Reshaping a nanobody against a transposase

The target is a transposase from Burkholderiaceae, possibly a single domain of it.

Target sequence: METSDYDGYTLWGHAILQQEGEGILQPERYAASGTITRGGKLIEASGILGLFDSEEEAHHAGLDWARAWVDAHG

Starting nanobody, numbered sequentially along the chain: QVQLVESGGGLVQPGGSLRLSCAASRSLSRGYYSGWYRQAPGKERESVASHFSSGFTRYADSVKGRFTISRDNAKNTVYLQMNSLKPEDTAVYYCTTAEFGGTEYSWGQGTQVTVSS

Predicted complex (target, then binder):
């Protein structure tokens, strides 16, 4: 999990190791999601943003999604 | 949703270069992710290159040092510069993007790259 402070919000990037589905060989292993909080309260959460091969990509996806949300709504 | 159209594929000899383009139907400035994937016959689609709005990029090990992803927001276009091409790079190449507010990726139709002598 990675965090960033931005424009008065706390942004969270999550990388969630996926369980293999039966009979599926996938190069992508981390589900990405983003969360936005302010003053310890949930403002917005993205849900699953996609699957990535690396934890670092998933963290960037979550954080960059969250930043874009704040830019559009802040 | 954003419509994506790939172009720039073709037949090239080993060691050659190609530049793929992915034109978007609307501005990419709100997108947080763009990427290139490829699929060879009988194989699963694989990630080739990723570009995040923060500036972070990642490449598959098989193409690192030879391929470069870039984005031109003024032209709403994502590029893949492919150098030192090998027969193993033969595939249909697809671009993909993700926008703010969506959890679904937009995908192009693909462009064929064939590396053969």
């Amino acid at each position: 999990m990675e965090t960033s402070d931005y424009d008065g919000y706390t942004l969270w990037g999550h990388a969630i190791l996926q369980q293999e589905g039966e009979g599926i060989l996938q190069p992508e292993r981390y589900a990405a999601s983003g969360t936005i909080t302010r003053g310890g309260k949930l403002i917005e959460a993205s849900g699953i943003l996609g699957l990535f091969d690396s934890e670092e990509e998933a963290h960037h996806a979550g954080l960059d999604w969250a930043r874009a949300w704040v830019d559009a709504h802040g | 949703q954003v419509q994506l159209v790939e172009s720039g594929g073709g037949l090239v000899q080993p060691g050659g270069s190609l530049r793929l383009s992915c034109a978007a139907s609307r501005s990419l400035s709100r997108g947080y992710y763009s990427g290139w994937y490829r699929q060879a016959p009988g194989k699963e689609r694989e990630s080739v290159a990723s570009h995040f709005s923060s500036g972070f990029t990642r490449y598959a090990d098989s193409v690192k040092g030879r391929f470069t992803i870039s984005r031109d927001n003024a032209k709403n276009t994502v590029y893949l510069q492919m150098n030192s091409l090998k027969p193993e790079d033969t595939a249909v190449y697809y671009c993909t993007t993700a926008e703010f507010g969506g959890t679904e990726y937009s995908w192009g139709q693909g462009t064929q790259v064939t590396v053969s002598s």

Every verdict on binding here comes from assessing a predicted interface, so structures and outcomes alike are computed, not measured.

Q: What happens when the nanobody has histidine in place of Phe52, in CDR2, and valine in place of Tyr105, in CDR3?

A: The pair is predicted to be very harmful. Binder Phe52 had rested against the target's Phe52, Glu57, His60 and Ala61, while Tyr105 only grazed target Leu49, Gly50 and Phe52. The variant cannot be placed reliably. A more polar ring at well-packed position 52 is the likelier cause, though neither mutation is tested alone.

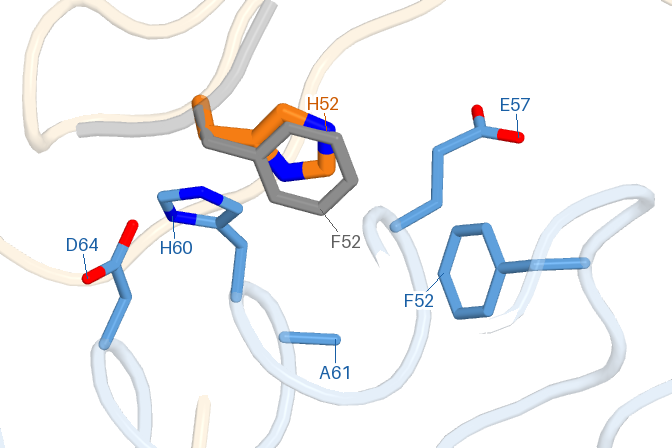
Histidine (orange) in place of binder Phe52 (gray), overlaid on the earlier pose, with target Phe52, Glu57, His60 and Ala61 (blue). Only one of the repeated predictions is pictured each time, with dashes for its possible hydrogen bonds; the text counts only contacts that most of the models share.

Q: What about tyrosine in place of Phe100 and threonine in place of Tyr105, both in CDR3?

A: This variant is predicted to be helpful and becomes the baseline. Tyr100 lies against target Ala68, Trp69, Ala72 and His73, just as phenylalanine did, and Thr105 only brushes target Leu49. The aromatic packing survives, but these contacts do not explain the gain.

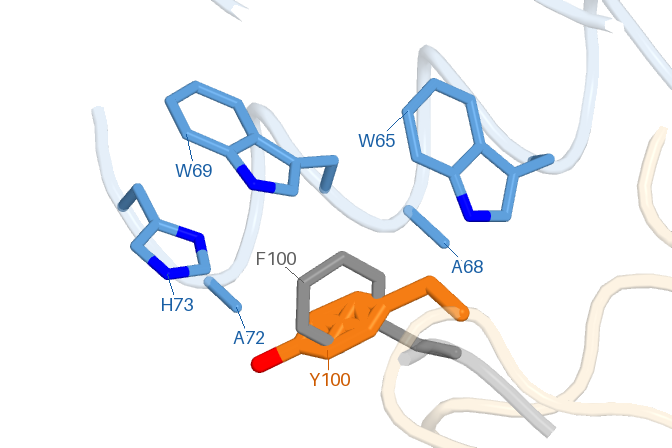
Tyrosine in place of Phe100, with target Ala68, Trp69, Ala72 and His73.

Q: How does the binder fare with phenylalanine in place of Tyr32, in CDR1, and lysine in place of Ser50, in CDR2?

A: Together they are predicted to be helpful, and both are kept. Ser50 had hydrogen bonded to target Glu57; Lys50 packs against it and forms salt bridges with both it and target Asp53. Phe32 gives up the tyrosine's contacts with target Ala61, Asp64 and Trp65, and the binder shifts so that Tyr100 occupies that patch. Binder Arg30 gains a salt bridge to target Asp71 and Ser53 a hydrogen bond to target Asp64, while binder Ser54 loses two hydrogen bonds. Matching a positive charge to two acids plausibly helps, but too much moves to credit lysine alone.

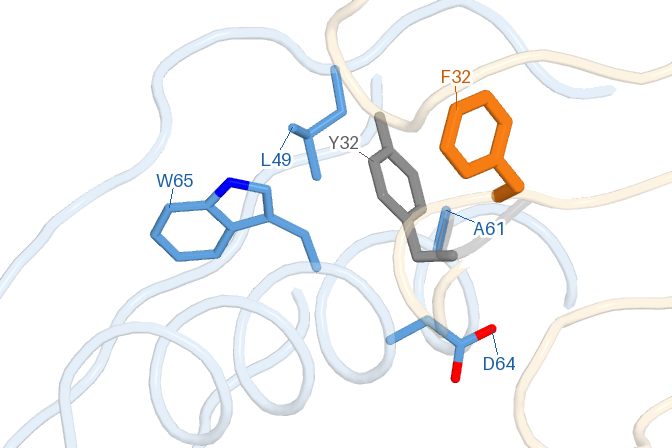
Phenylalanine in place of Tyr32, with target Leu49, Ala61, Asp64 and Trp65.

Q: What follows from lysine in place of Ser53, in CDR2, and tyrosine in place of Gly101, in CDR3?

A: The combination is predicted to be strongly harmful. Ser53 had hydrogen bonded to target Asp64 through both side chain and backbone, and Gly101 had paired its backbone with that of target Leu49. No dependable arrangement emerges afterward, perhaps because such close approaches leave little room for large side chains.

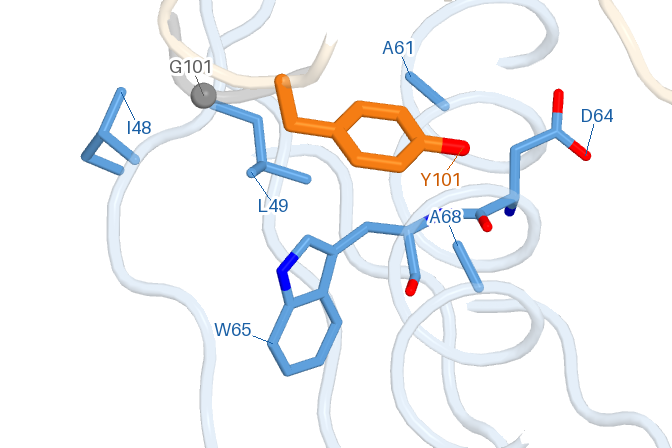
Tyrosine in place of Gly101, with target Ile48, Leu49 and Trp65.

Q: And valine in place of Lys50 with histidine in place of Arg58, both in CDR2?

A: These are predicted to be very harmful. Lys50 had bridged to target Asp53 and Glu57, and Arg58 to the same glutamate; without them the model finds no convincing complex. Valine is uncharged and histidine mostly neutral, so the acidic patch probably goes without partners.

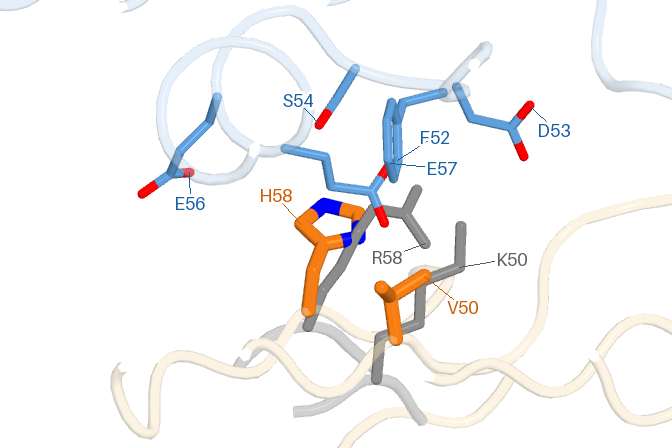
Histidine in place of Arg58 and valine in place of Lys50, with target Asp53, Glu56 and Glu57.

Q: What comes of alanine in place of Gly31, in CDR1, and tryptophan in place of Tyr100?

A: The prediction is that they are severely harmful. Gly31 had only skimmed target Ala68, whereas Tyr100 packed against target Ala61, Asp64 and Trp65 and hydrogen bonded to the aspartate. The variant's position is uncertain. Either the larger ring or the loss of glycine's flexibility could be responsible.

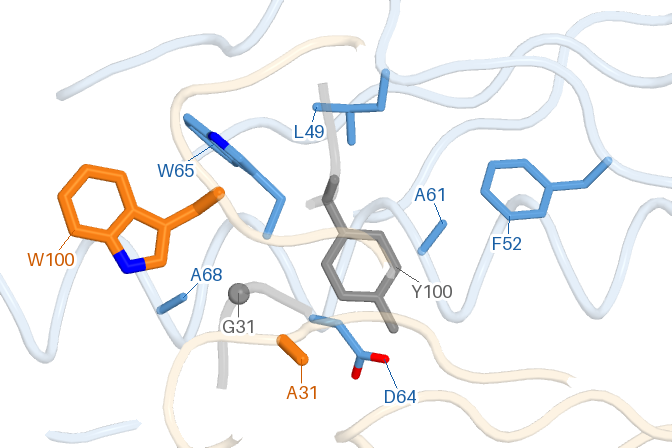
Tryptophan in place of Tyr100 and alanine in place of Gly31, overlaid on the earlier pose, with target Ala61, Asp64, Trp65 and Ala68.

Q: What does glutamine in place of Phe56, in CDR2, do?

A: This single mutation is predicted to be very harmful. The ring had lain across target Glu56, Glu57 and His60, and with glutamine no trustworthy docking remains. Even charged residues offer carbon surfaces for packing, and a flat ring probably covers these better than a flexible amide.

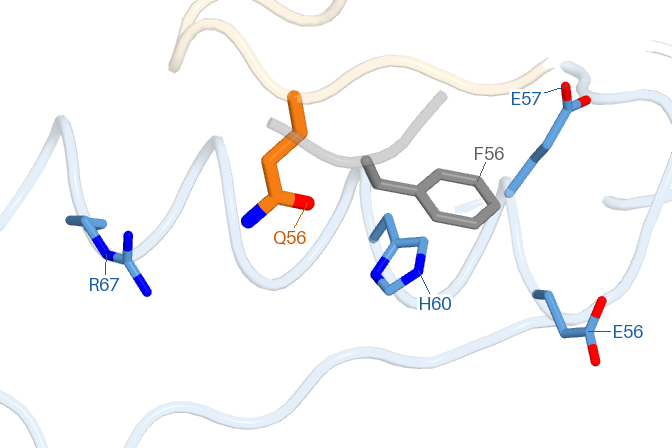
Glutamine in place of Phe56, with target Glu56, Glu57 and His60.

Q: What if the binder carries valine in place of Phe56, asparagine in place of Arg58 and leucine in place of Tyr100?

A: The trio is predicted to be highly harmful. The binder sits differently: Val56 meets target Leu49, Leu100 meets target Ile48, and Asn58 has no lasting partner. All three positions have left the target helix, plausibly because two rings and a salt bridge disappear at once.

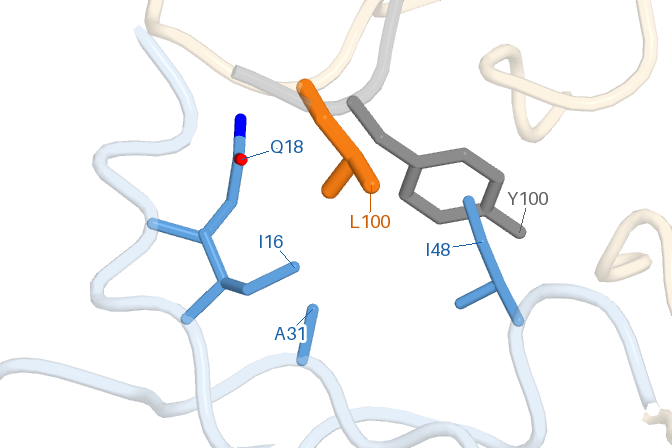
Leucine in place of Tyr100, the old binder overlaid on the new pose, with target Ile16, Gln18, Ala31 and Ile48.

Q: How about glycine in place of Ser54, in CDR2?

A: Glycine is predicted to be helpful, and it joins the baseline. The serine's hydrogen bond to target Asp64 gives way to one from the backbone. Glycine can adopt angles that other residues resist, which may let the loop present its backbone to the aspartate more comfortably.

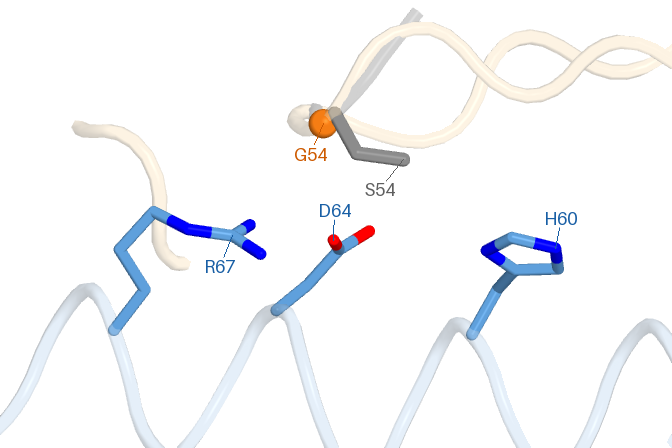
Glycine in place of Ser54, with target His60, Asp64 and Arg67.

Q: What happens with serine in place of Gly54 plus, in CDR3, alanine in place of Tyr100 and tyrosine in place of Gly102?

A: This set is predicted to be very harmful. Ser54 hydrogen bonds to target His60 and Asp64. Ala100 touches target Trp65 and Ala68 but lacks the tyrosine's bond to Asp64, and position 102 has no stable contact before or after. As the binder shifts, Phe32 reaches target Asp64 and Gly101 loses its backbone bond to target Leu49. The CDR3 losses may outweigh the gains.

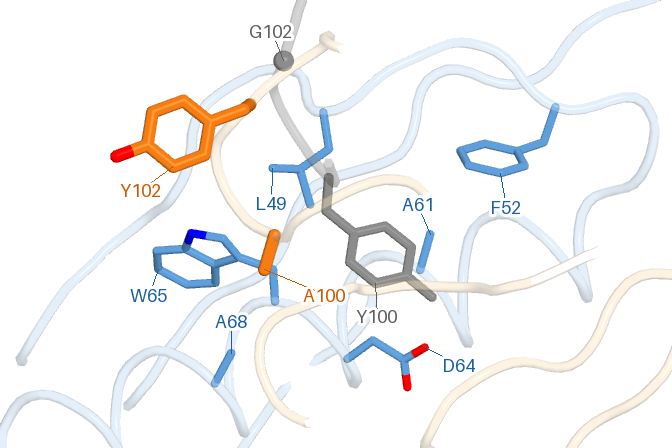
Alanine in place of Tyr100 and tyrosine in place of Gly102, with target Leu49, Asp64, Trp65 and Ala68.

Q: And alanine in place of Tyr100 by itself?

A: Alone, it is predicted to be strongly harmful. The model cannot settle on a placement. A methyl group can reproduce neither the ring's packing against target Ala61, Asp64 and Trp65 nor its hydrogen bond, and in this baseline nothing seems to compensate.

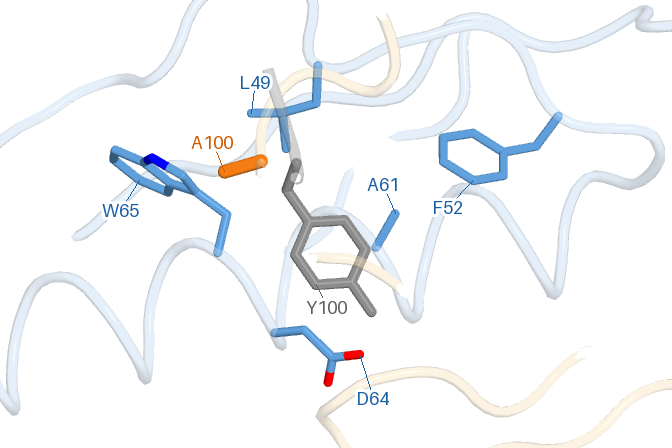
Alanine in place of Tyr100, overlaid on the earlier pose, with target Ala61, Asp64 and Trp65.

Q: What is the effect of arginine in place of Lys50?

A: The swap is predicted to be harmful, though less drastically. Arginine keeps the salt bridges to target Asp53 and Glu57 but loses lysine's packing against Glu57. This suggests that shape matters here as well as charge.

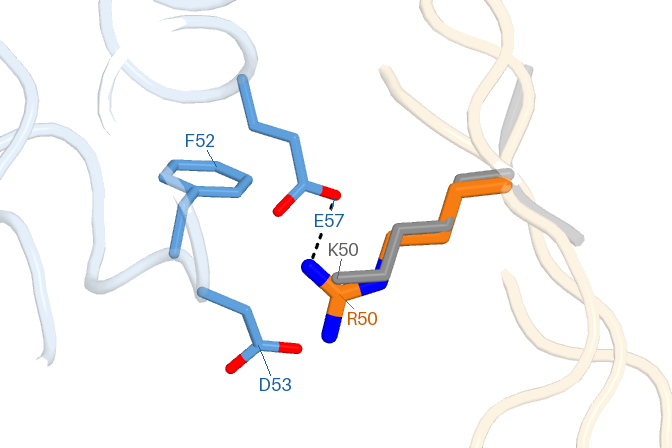
Arginine in place of Lys50, with target Phe52, Asp53 and Glu57.

Q: What about alanine in place of both Gly31 and Tyr100?

A: The double mutation is predicted to be very harmful. Ala31 loses the faint touch on target Ala68, and Ala100 settles against target Trp65 and Ala68. The binder moves, bringing Phe32 onto target Leu49, Ala61 and Asp64. That apparently fails to repay the hydrogen bonds lost from binder Tyr100, Ser53 and Gly101.

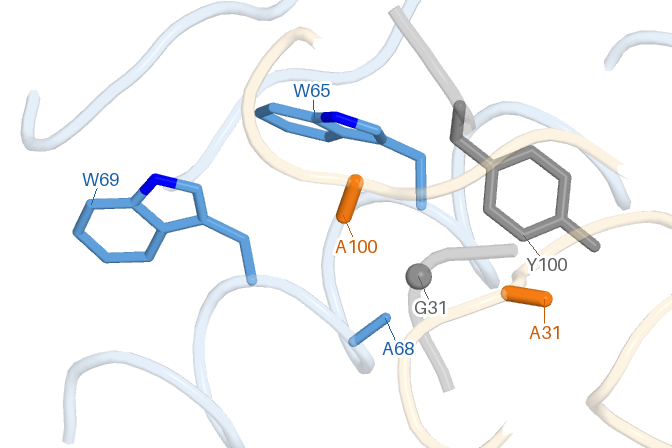
Alanine in place of Tyr100 and Gly31, the old binder overlaid on the new pose, with target Trp65, Ala68 and Trp69.

Q: How do alanine in place of Gly31 and serine in place of Gly54 fare?

A: They are predicted to be severely harmful. Gly54 had offered its backbone to target Asp64, and Gly31 had hardly reached target Ala68; the variant has no reliable fit. Removing glycines from two loops may restrict their shapes, though the share due to Ala31 is not isolated.

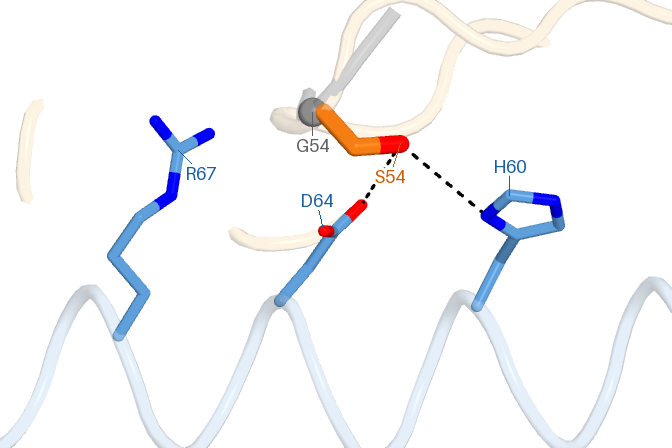
Serine in place of Gly54, with target His60, Asp64 and Arg67.

Q: What does tryptophan in place of Tyr100 do on its own?

A: Tryptophan is predicted to be very harmful. It still packs against target Ala61 and Trp65 and adds target Leu49 and Phe52. However, the hydrogen bond to target Asp64 goes, as does the backbone bond from Gly101 to target Leu49. The bulkier ring may gain surface at the cost of loop geometry.

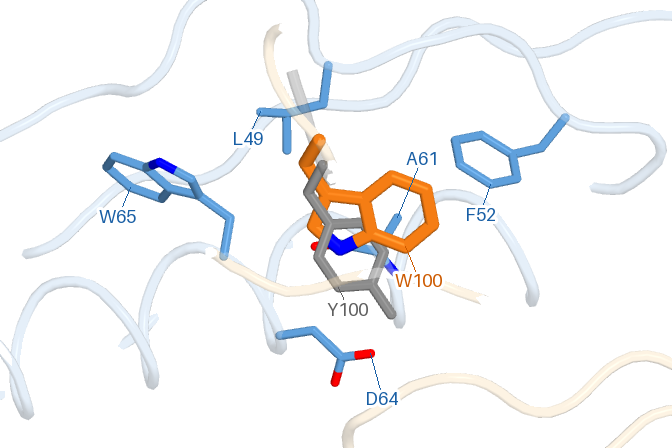
Tryptophan in place of Tyr100, with target Leu49, Phe52, Ala61, Asp64 and Trp65.

Q: And isoleucine in place of Tyr33, in CDR1, with histidine in place of Tyr100?

A: This pairing is predicted to be highly harmful. Ile33 keeps the contact with target Phe52. His100 touches target Ala61 and Asp64 but loses Trp65 and the hydrogen bond. Binder Lys50 also loses its salt bridge to target Asp53 and its packing against target Glu57, suggesting that the disturbance spreads across the interface.

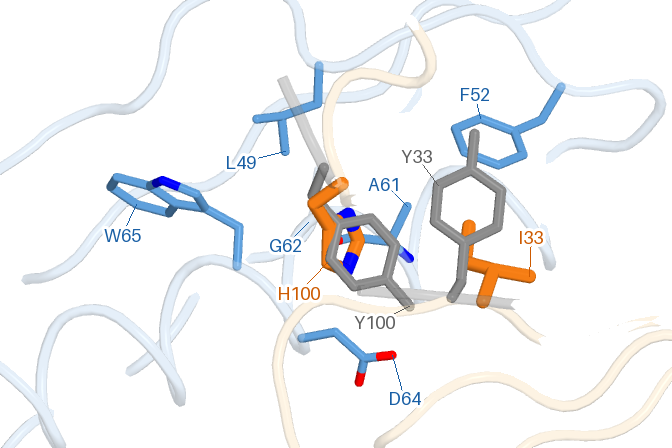
Histidine in place of Tyr100 and isoleucine in place of Tyr33, with target Phe52, Ala61, Asp64 and Trp65.

Q: What follows from serine in place of the binder's Phe52 and leucine in place of Gly101?

A: The two are predicted to be very harmful, and no credible complex results. Serine removes the ring that lay against target Phe52, Glu57, His60 and Ala61, while leucine adds bulk where the backbone met target Leu49. Either could be enough.

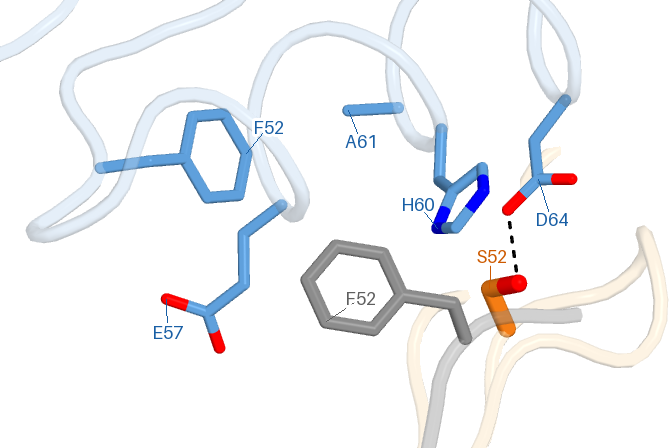
Serine in place of binder Phe52, with target Phe52, Glu57, His60 and Ala61.

Q: What comes of alanine in place of Tyr100, tyrosine in place of Gly102 and tyrosine in place of Thr105?

A: The combination is predicted to be helpful and becomes the baseline. The binder shifts: Ala100 lies against target Ala68 and Trp69, Phe32 covers the patch Tyr100 has vacated, and Arg30 meets target Ala72. Tyr105 hydrogen bonds to the backbone of target Leu49, whereas threonine had no stable contact, and position 102 still has none. Three links are lost: Gly101 to target Leu49, the Ser53 side chain to target Asp64, and the Arg58 salt bridge to target Glu57. Tyr105 may make alanine tolerable by supplying a new hold on the target strand. Yet the earlier variant with Ala100 and Tyr102 also differed at position 54, so that credit is uncertain.

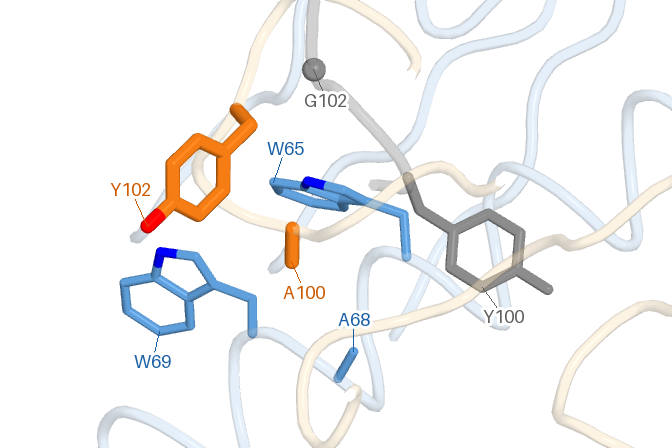
Alanine in place of Tyr100 and tyrosine in place of Gly102, the old binder overlaid on the new pose, with target Trp65, Ala68 and Trp69.

This baseline is the best design overall, predicted to be far better than the start, with a confidently modelled interface. It carries Phe32, Lys50, Gly54, Ala100 and Tyr102, with the original Tyr105 restored.

Final sequence: QVQLVESGGGLVQPGGSLRLSCAASRSLSRGFYSGWYRQAPGKERESVAKHFSGGFTRYADSVKGRFTISRDNAKNTVYLQMNSLKPEDTAVYYCTTAEAGYTEYSWGQGTQVTVSS

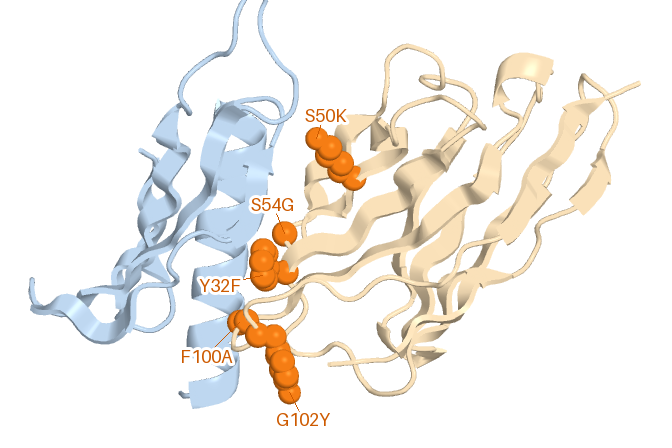
The whole final complex, with the target pale blue, the binder pale orange and side chains that differ from the start as orange spheres.

So what does this target want? The predictions favor a CDR2 that combines rings with positive charge. Binder Phe52 and Phe56 cover the target helix around Glu57 and His60. Lys50, preferred over arginine, pairs with target Asp53 and Glu57, and Arg58 pairs with target Glu56. Small residues at binder positions 53 and 54, especially glycine at 54, offer backbone hydrogen bonds to target Asp64.

The predictions also favor an aromatic ring on target Ala61, Asp64 and Trp65, together with a hydrogen bond to the backbone of target Leu49. Binder Tyr100 and Gly101 provide these in one arrangement, and Phe32 and Tyr105 in the final one, where Tyr33 also rests on target Phe52. They disfavor variants that strip the CDR2 rings or charges, enlarge Gly31 or Gly101 (tested only in combinations), or replace Tyr100 without other residues supplying both the ring and the hold on the strand.